# Tuning a nanobody against a Mycetocola Hpt domain-containing protein

Target, an Hpt domain-containing protein from Mycetocola sp.: MVNIPLLTAPAPGDAGHPPLLDLLVLEVLLAELDQDDAGLDAFLEAFMSLWPERLRRVEKSITAGDHAAGFDSALSIKVSCSMVGASRLSACGARLESLIQAKRFDEAPAMLETLRTVGEQTLSALAAVRDRGLAA

Starting nanobody: QVQLQESGGGLVQSGGSLRLSCAASRNISSFLMIGWYRQAPGNQRELVASIIGGKAKLYVDSVKGRFTISRDIAENTVYLQMNSLNPEDTAVYYCKGEELKNKREYDYWGKGTQVTVSS

The predicted pose of the binder on its target:
């Protein structure tokens, strides 16, 4: 395992709170792409461009009370975020997934706002990684 | 629209092997990602392995070294070779494809194939 500088400071005051980005995950992804920096950039661009739609899908499903669509949308957020090292946003998706499975829609507005806020922070952090690149 | 069909599931003894296939109804070269999920009874569906950008192969820790994902572009098929199976691998295995088209995401799920590992 290589030592990589931390590009994103942890959220203050929340022990056990995942970081916005886990750079080791991005290093693994780049290695699996045979060090193809352009390929990594393209995948990160796709992730960032799809985030508004992913957020809208889960918002729509919760507003409509559509449990199946909500569950699928939350799972998609959890998995796609984990693949780019967006650990905090992935954890948000996992919490929403659990709430939907438990039919706790009364808690959804607060979780949706958290998704929106952490999502914006995550996109900013990913853009910074693209501008700086991963350490060689 | 794309239809995904899994096959190759079954009953196998602990330590055994199975190979799952996911046949797509058309070309999968444009998929952002395609891979395998599984769901054991009473559990949430979880990622197992995925091919991203047609090239990067990612695995969850519990299957690394035992499972291998691959694809055959000409046959529009994705495979999951599962070796050293144990009872914890018992689940319905689902194929999922994600296609990005015109800045919209289209998700396709197969119907699943049962894998049962006996002790």
């Amino acid at each position: 395992m290589v030592n990589i500088p931390l590009l994103t400071a942890p959220a203050p005051g929340d022990a056990g709170h995942p970081p916005l980005l886990d750079l080791l995950v991005l290093e693994v992804l780049l290695a699996e792409l045979d060090q193809d920096d352009a390929g990594l950039d393209a995948f990160l661009e796709a992730f960032m461009s799809l985030w508004p739609e992913r957020l809208r899908r889960v918002e729509k499903s919760i507003t409509a009370g559509d449990h199946a669509a909500g569950f699928d949308s939350a799972l998609s957020i959890k998995v796609s975020c984990s693949m780019v090292g967006a650990s905090r946003l992935s954890a948000c998706g996992a919490r929403l997934e659990s709430l939907i499975q438990a039919k706790r829609f009364d808690e959804a507005p607060a979780m949706l706002e958290t998704l929106r806020t952490v999502g914006e922070q995550t996109l900013s952090a990913l853009a910074a990684v693209r501008d700086r690149g991963l350490a060689a | 629209q794309v239809q995904l069909q899994e096959s190759g599931g079954g009953l196998v003894q602990s330590g055994g092997s199975l190979r799952l296939s996911c046949a797509a109804s058309r070309n999968i070269s444009s998929f952002l990602m395609i891979g395998w999920y599984r769901q054991a009874p009473g559990n949430q569906r979880e990622l197992v392995a995925s091919i991203i950008g047609g090239k990067a192969k990612l695995y969850v820790d519990s299957v690394k070294g035992r499972f291998t994902i691959s694809r055959d572009i000409a046959e529009n098929t994705v495979y999951l070779q599962m070796n050293s199976l144990n009872p914890e691998d018992t689940a319905v295995y689902y194929c999922k494809g994600e296609e990005l088209k015109n800045k919209r995401e289209y998700d396709y799920w197969g119907k699943g194939t049962q894998v049962t590992v006996s002790s």

The site is mostly helical. Target F43, A46 and M83 meet binder L32, M33 and I52 from CDR1 and CDR2, while target L75 and V79 lie against the framework. Target R54 and R57 pair with the acidic CDR3 residues E98, E105 and D107.

Numbering is sequential along each chain and follows no antibody scheme. All structures and effects here are computed, not measured. Each variant builds on the current lead, initially the starting nanobody.

## K57→T

Problem: Is predicted binding worse or better with K57→T?

Solution: Far worse. In CDR2, K57 only grazes target E32. Threonine instead contacts target M1 and hydrogen-bonds to N3 and the I4 backbone. These added contacts do not explain the loss.

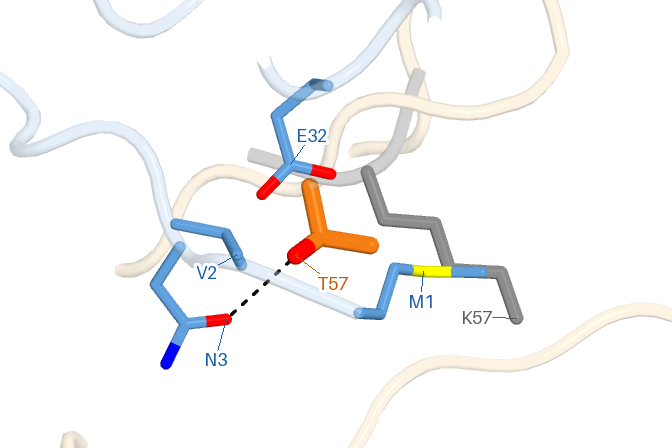
K57→T beside target M1, N3 and E32, with the old side chain gray, the new one orange and target residues blue. The close-ups each come from a single predicted structure, whose polar contacts are dashed; the text goes by what most predictions agree on, which may be fewer bonds.

## I52→D + D107→Q

Problem: True or false: I52→D + D107→Q would boost predicted affinity.

Solution: False; it falls steeply. In the current lead, I52 rests on target F43 and M83, and D107 pairs with target R57. The variant has no reliable placement. Burying a charge at 52 is plausibly costly, but neither change is tested alone.

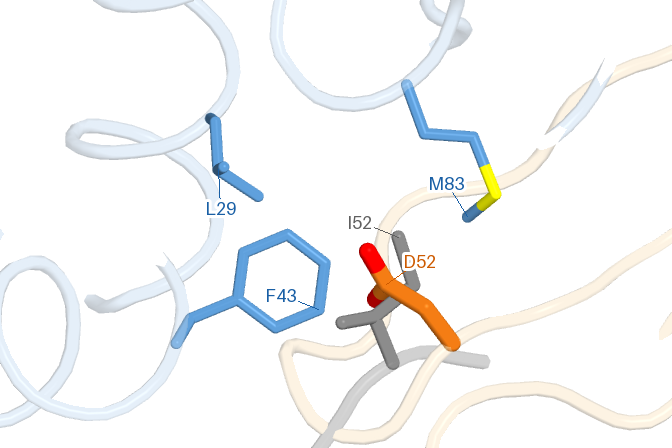
I52→D with target L29, F43 and M83.

## M33→L

Problem: Does M33→L impair modelled binding?

Solution: No; it stays about level. Leucine keeps this CDR1 position's contact with target M83 and adds F43. Either hydrophobic side chain seems adequate, and methionine stays.

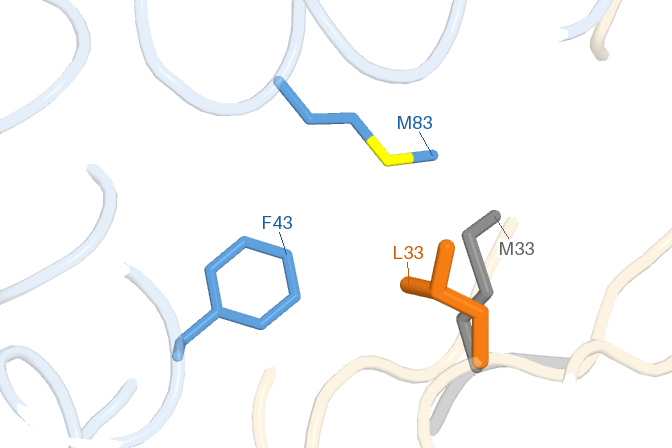
M33→L with target F43 and M83.

## L58→F + E105→F

Problem: For L58→F + E105→F, which way does predicted binding move?

Solution: Downward. CDR2 residue 58 shifts from target M83 to L29. In CDR3, F105 lies against target L50, E53, R54 and R57 but cannot form glutamate's salt bridges to those arginines. Binder K55 also loses its hydrogen bond to the target L33 backbone. Lost charge pairing may matter, though either change could be responsible.

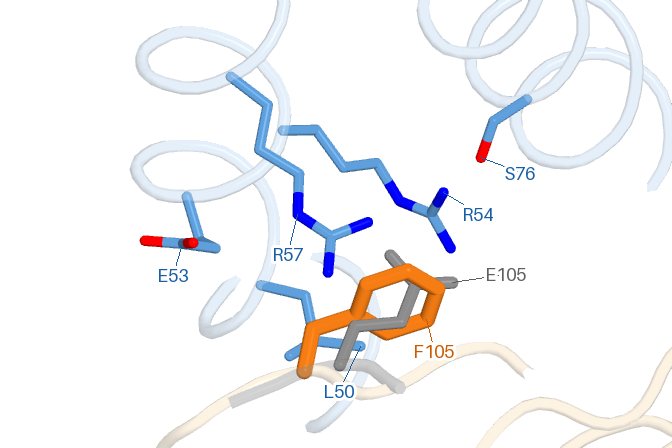
E105→F with target L50, E53, R54 and R57.

## R104→K

Problem: Will R104→K let the binder engage the target more strongly?

Solution: Yes, in the prediction, and this variant becomes the current lead. In CDR3, arginine skims target L50 and E53, and lysine skims only L50. Elsewhere, binder V60 gains contact with target L7, while binder D107 nears the like-charged target D72. The local contacts offer no clear reason for the gain.

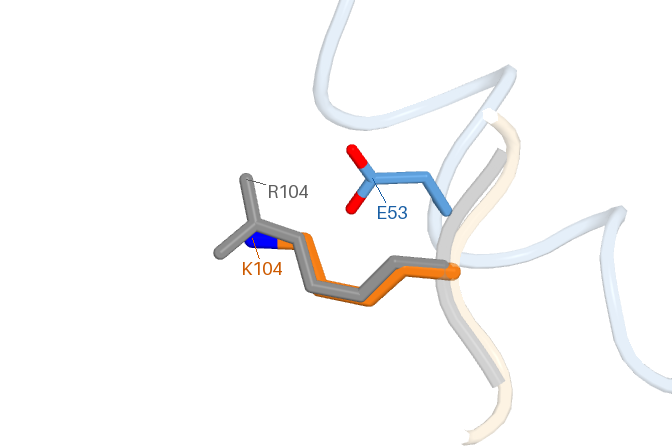
R104→K with target E53.

## E98→L

Problem: Does E98→L leave expected binding better or worse than the current lead's?

Solution: Much worse. E98 in CDR3 forms a salt bridge with target R54, and with leucine the binder cannot be placed confidently. The arginine probably needs a charged partner here.

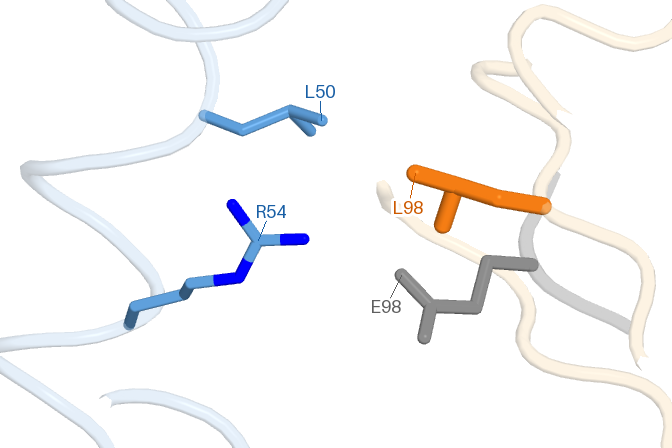
E98→L with target L50 and R54.

## K57→Q

Problem: Is modelled binding worse or better with K57→Q?

Solution: Neither; it is essentially unchanged, so lysine stays. K57 brushes target N3 and E32, and glutamine brushes I4 and E32. The positive charge seems dispensable, so threonine's penalty may reflect its short, branched shape.

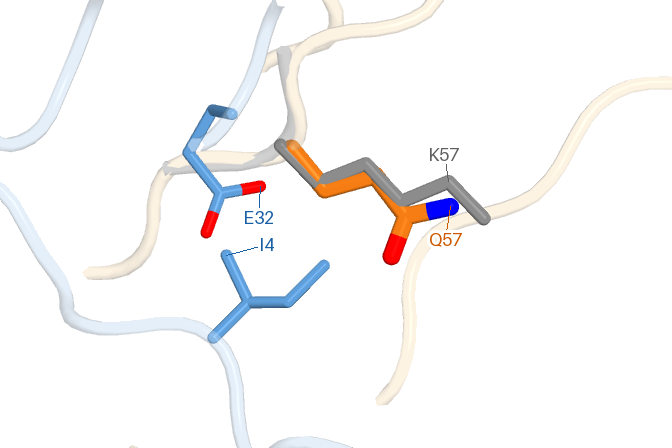
K57→Q with target I4 and E32.

## L32→Q

Problem: True or false: L32→Q would raise affinity.

Solution: False; predicted affinity goes down. L32 in CDR1 nestles against target F43 and A46, which glutamine hardly reaches. A polar amide likely suits this nonpolar patch poorly, and a new hydrogen bond from binder D61 to target N3 does not compensate.

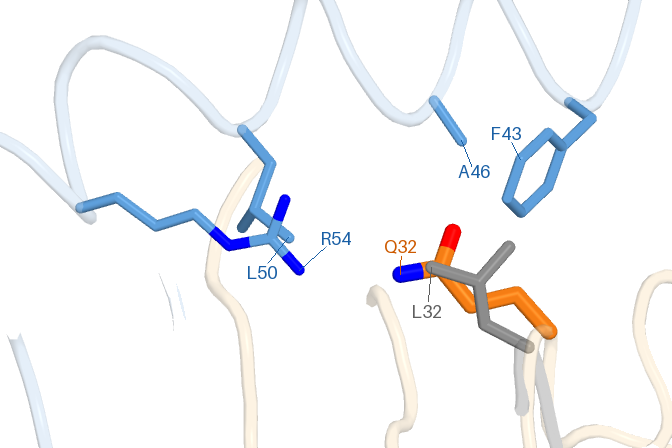
L32→Q with target F43 and A46.

## L32→F + Y59→R

Problem: Does L32→F + Y59→R impair predicted binding?

Solution: Yes, severely. L32 sits on target F43 and A46, while Y59 in CDR2 lightly touches target N3, I4 and L6. The variant yields no trustworthy complex. The ring might crowd the patch or the arginine disturb CDR2; their effects cannot be separated.

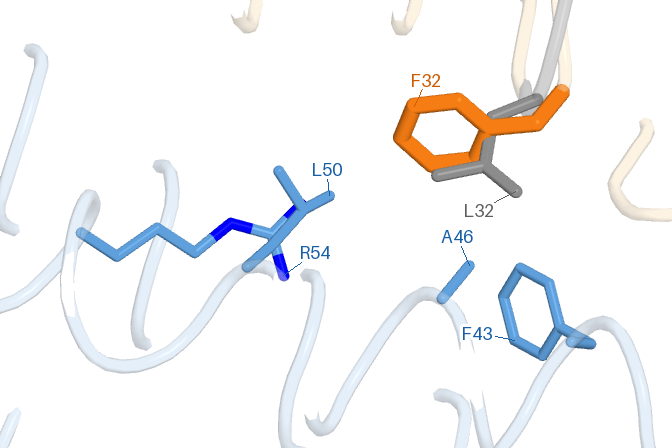
L32→F with target F43 and A46, the variant laid onto the earlier design's pose.

## D107→E

Problem: For D107→E, give the direction of any shift in computed binding.

Solution: Sharply downward. D107 forms a salt bridge with target R57 but also lies near target D72. With glutamate, no dependable pose emerges. The longer side chain may push its negative charge closer to D72.

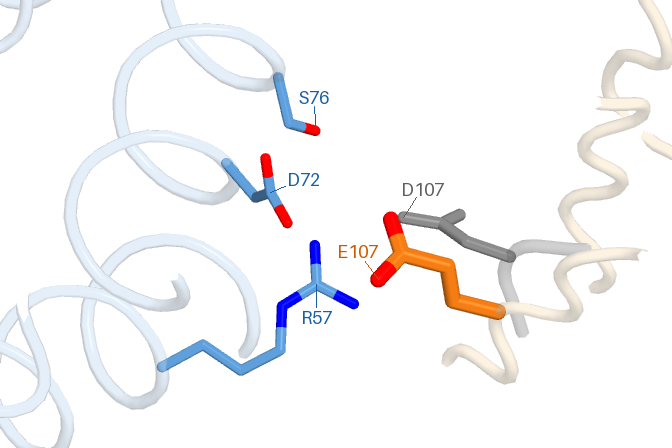
D107→E with target R57 and D72.

## L100→A + D107→N

Problem: Will L100→A + D107→N strengthen the binder's hold?

Solution: Yes, predicted binding improves, and both CDR3 changes join the current lead. A100 keeps leucine's contact with target L50 but gives up A46. N107 loses the salt bridge to target R57 along with the repulsion from D72, and binder E105 gains packing against target R54. Charge relief or reduced bulk could help, but neither is isolated.

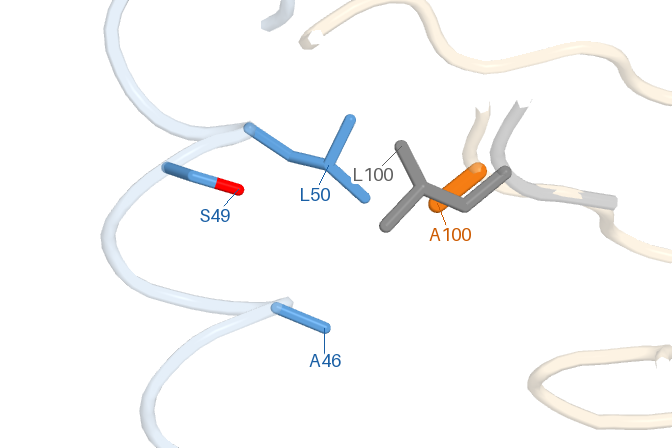
L100→A with target A46, S49 and L50.

## S50→N

Problem: Say whether S50→N leaves binding better or worse than the current lead's.

Solution: Better, as modelled, and the change is kept. In CDR2, serine grazes target M83, and asparagine grazes V79 too. Binder E105 gains a backbone hydrogen bond to target R57, while binder M33 leaves target M83 and binder Q44 loses a hydrogen bond to target Q101. The benefit may be indirect.

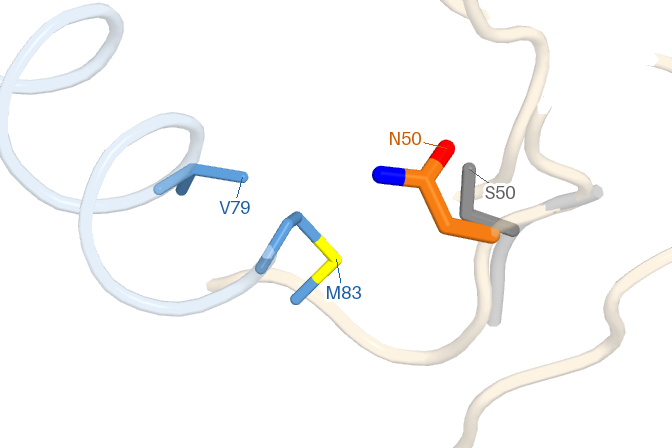
S50→N with target V79 and M83.

## K96→M

Problem: Is expected binding worse or better with K96→M?

Solution: Far worse. This CDR3 residue trades a faint contact with target S76 for one with V79. Despite some new contacts elsewhere, binder L32 and M33 both lose target F43, and binder Y37 loses target L75. Lysine may help position its neighbours.

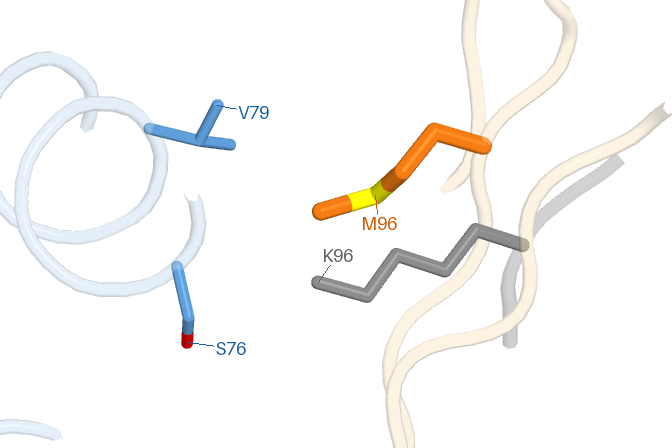
K96→M with target S76 and V79.

## I52→V

Problem: True or false: I52→V would boost affinity.

Solution: False; computed affinity stays about level, and isoleucine remains. Both side chains contact target L29, F43 and M83, suggesting that a slightly smaller hydrophobic residue suffices. Binder K55 adds a salt bridge to target D34 without evident benefit.

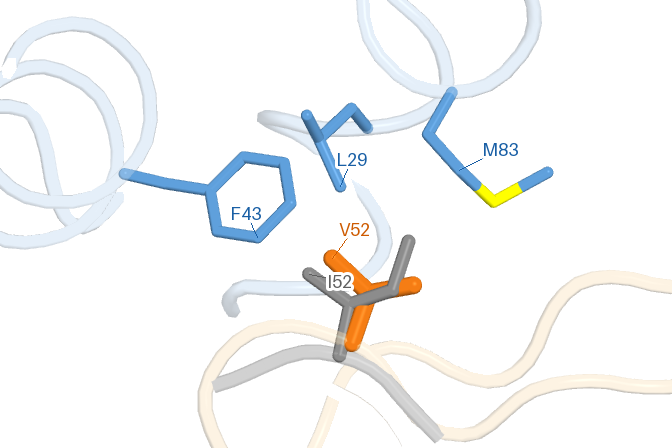
I52→V with target L29, F43 and M83.

## K103→G

Problem: Does K103→G impair predicted binding?

Solution: No; it is left about the same, and lysine stays. Both residues make only glancing contact with target S49, L50 and E53, so this CDR3 side chain probably contributes little.

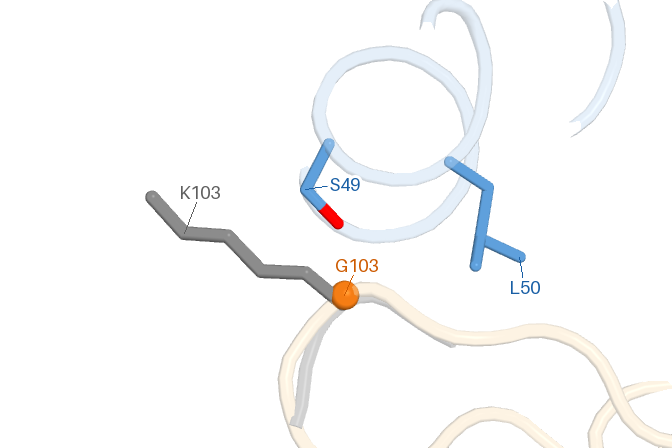
K103→G with target S49 and L50.

## I52→T

Problem: For I52→T, which way does modelled binding move?

Solution: Downward, so the change is dropped. Threonine keeps target F43 but loses L29 and M83, and binder K55 loses its hydrogen bond to the target L33 backbone. Because threonine is about the size of the tolerated valine, its polar hydroxyl is the likely cause.

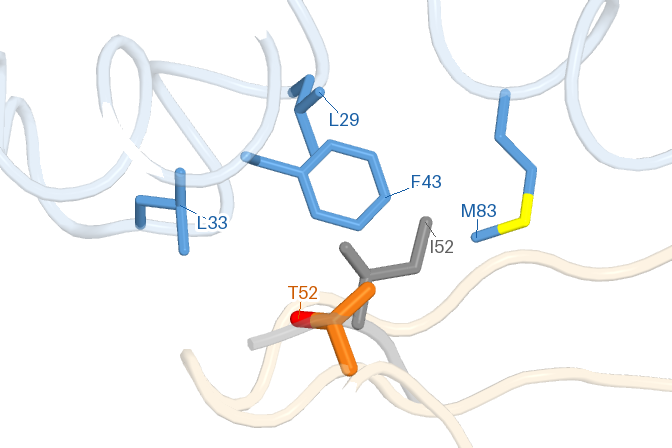
I52→T with target L29, L33, F43 and M83.

## S50→N + L100→A + R104→K + D107→N

The best design overall carries these changes. Its modelled interface is confident, and it is predicted to bind far better than the starting nanobody.

Final sequence: QVQLQESGGGLVQSGGSLRLSCAASRNISSFLMIGWYRQAPGNQRELVANIIGGKAKLYVDSVKGRFTISRDIAENTVYLQMNSLNPEDTAVYYCKGEEAKNKKEYNYWGKGTQVTVSS

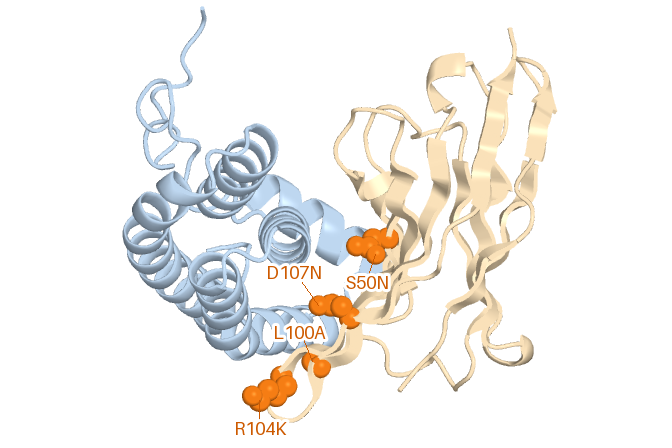
The final complex, with the target pale blue, the binder pale orange and side chains that differ from the start as orange spheres.

## What this target wants

The predictions favor aliphatic side chains around target F43: leucine at binder position 32, methionine or leucine at 33, and isoleucine or valine at 52. They also favor keeping binder E98 and E105 opposite the target's R54 and R57 patch. Framework Y37, L47 and W109 cover target L75 and V79, though no variant tests them.

At the binder's lightly contacting positions, the predictions favor N50, K96, K104, lysine or glutamine at 57, and A100 together with N107. They argue against polar residues at 32 or 52, leucine at 98, glutamate at 107, threonine at 57 and methionine at 96. Even a residue that scarcely meets the target can be costly to change.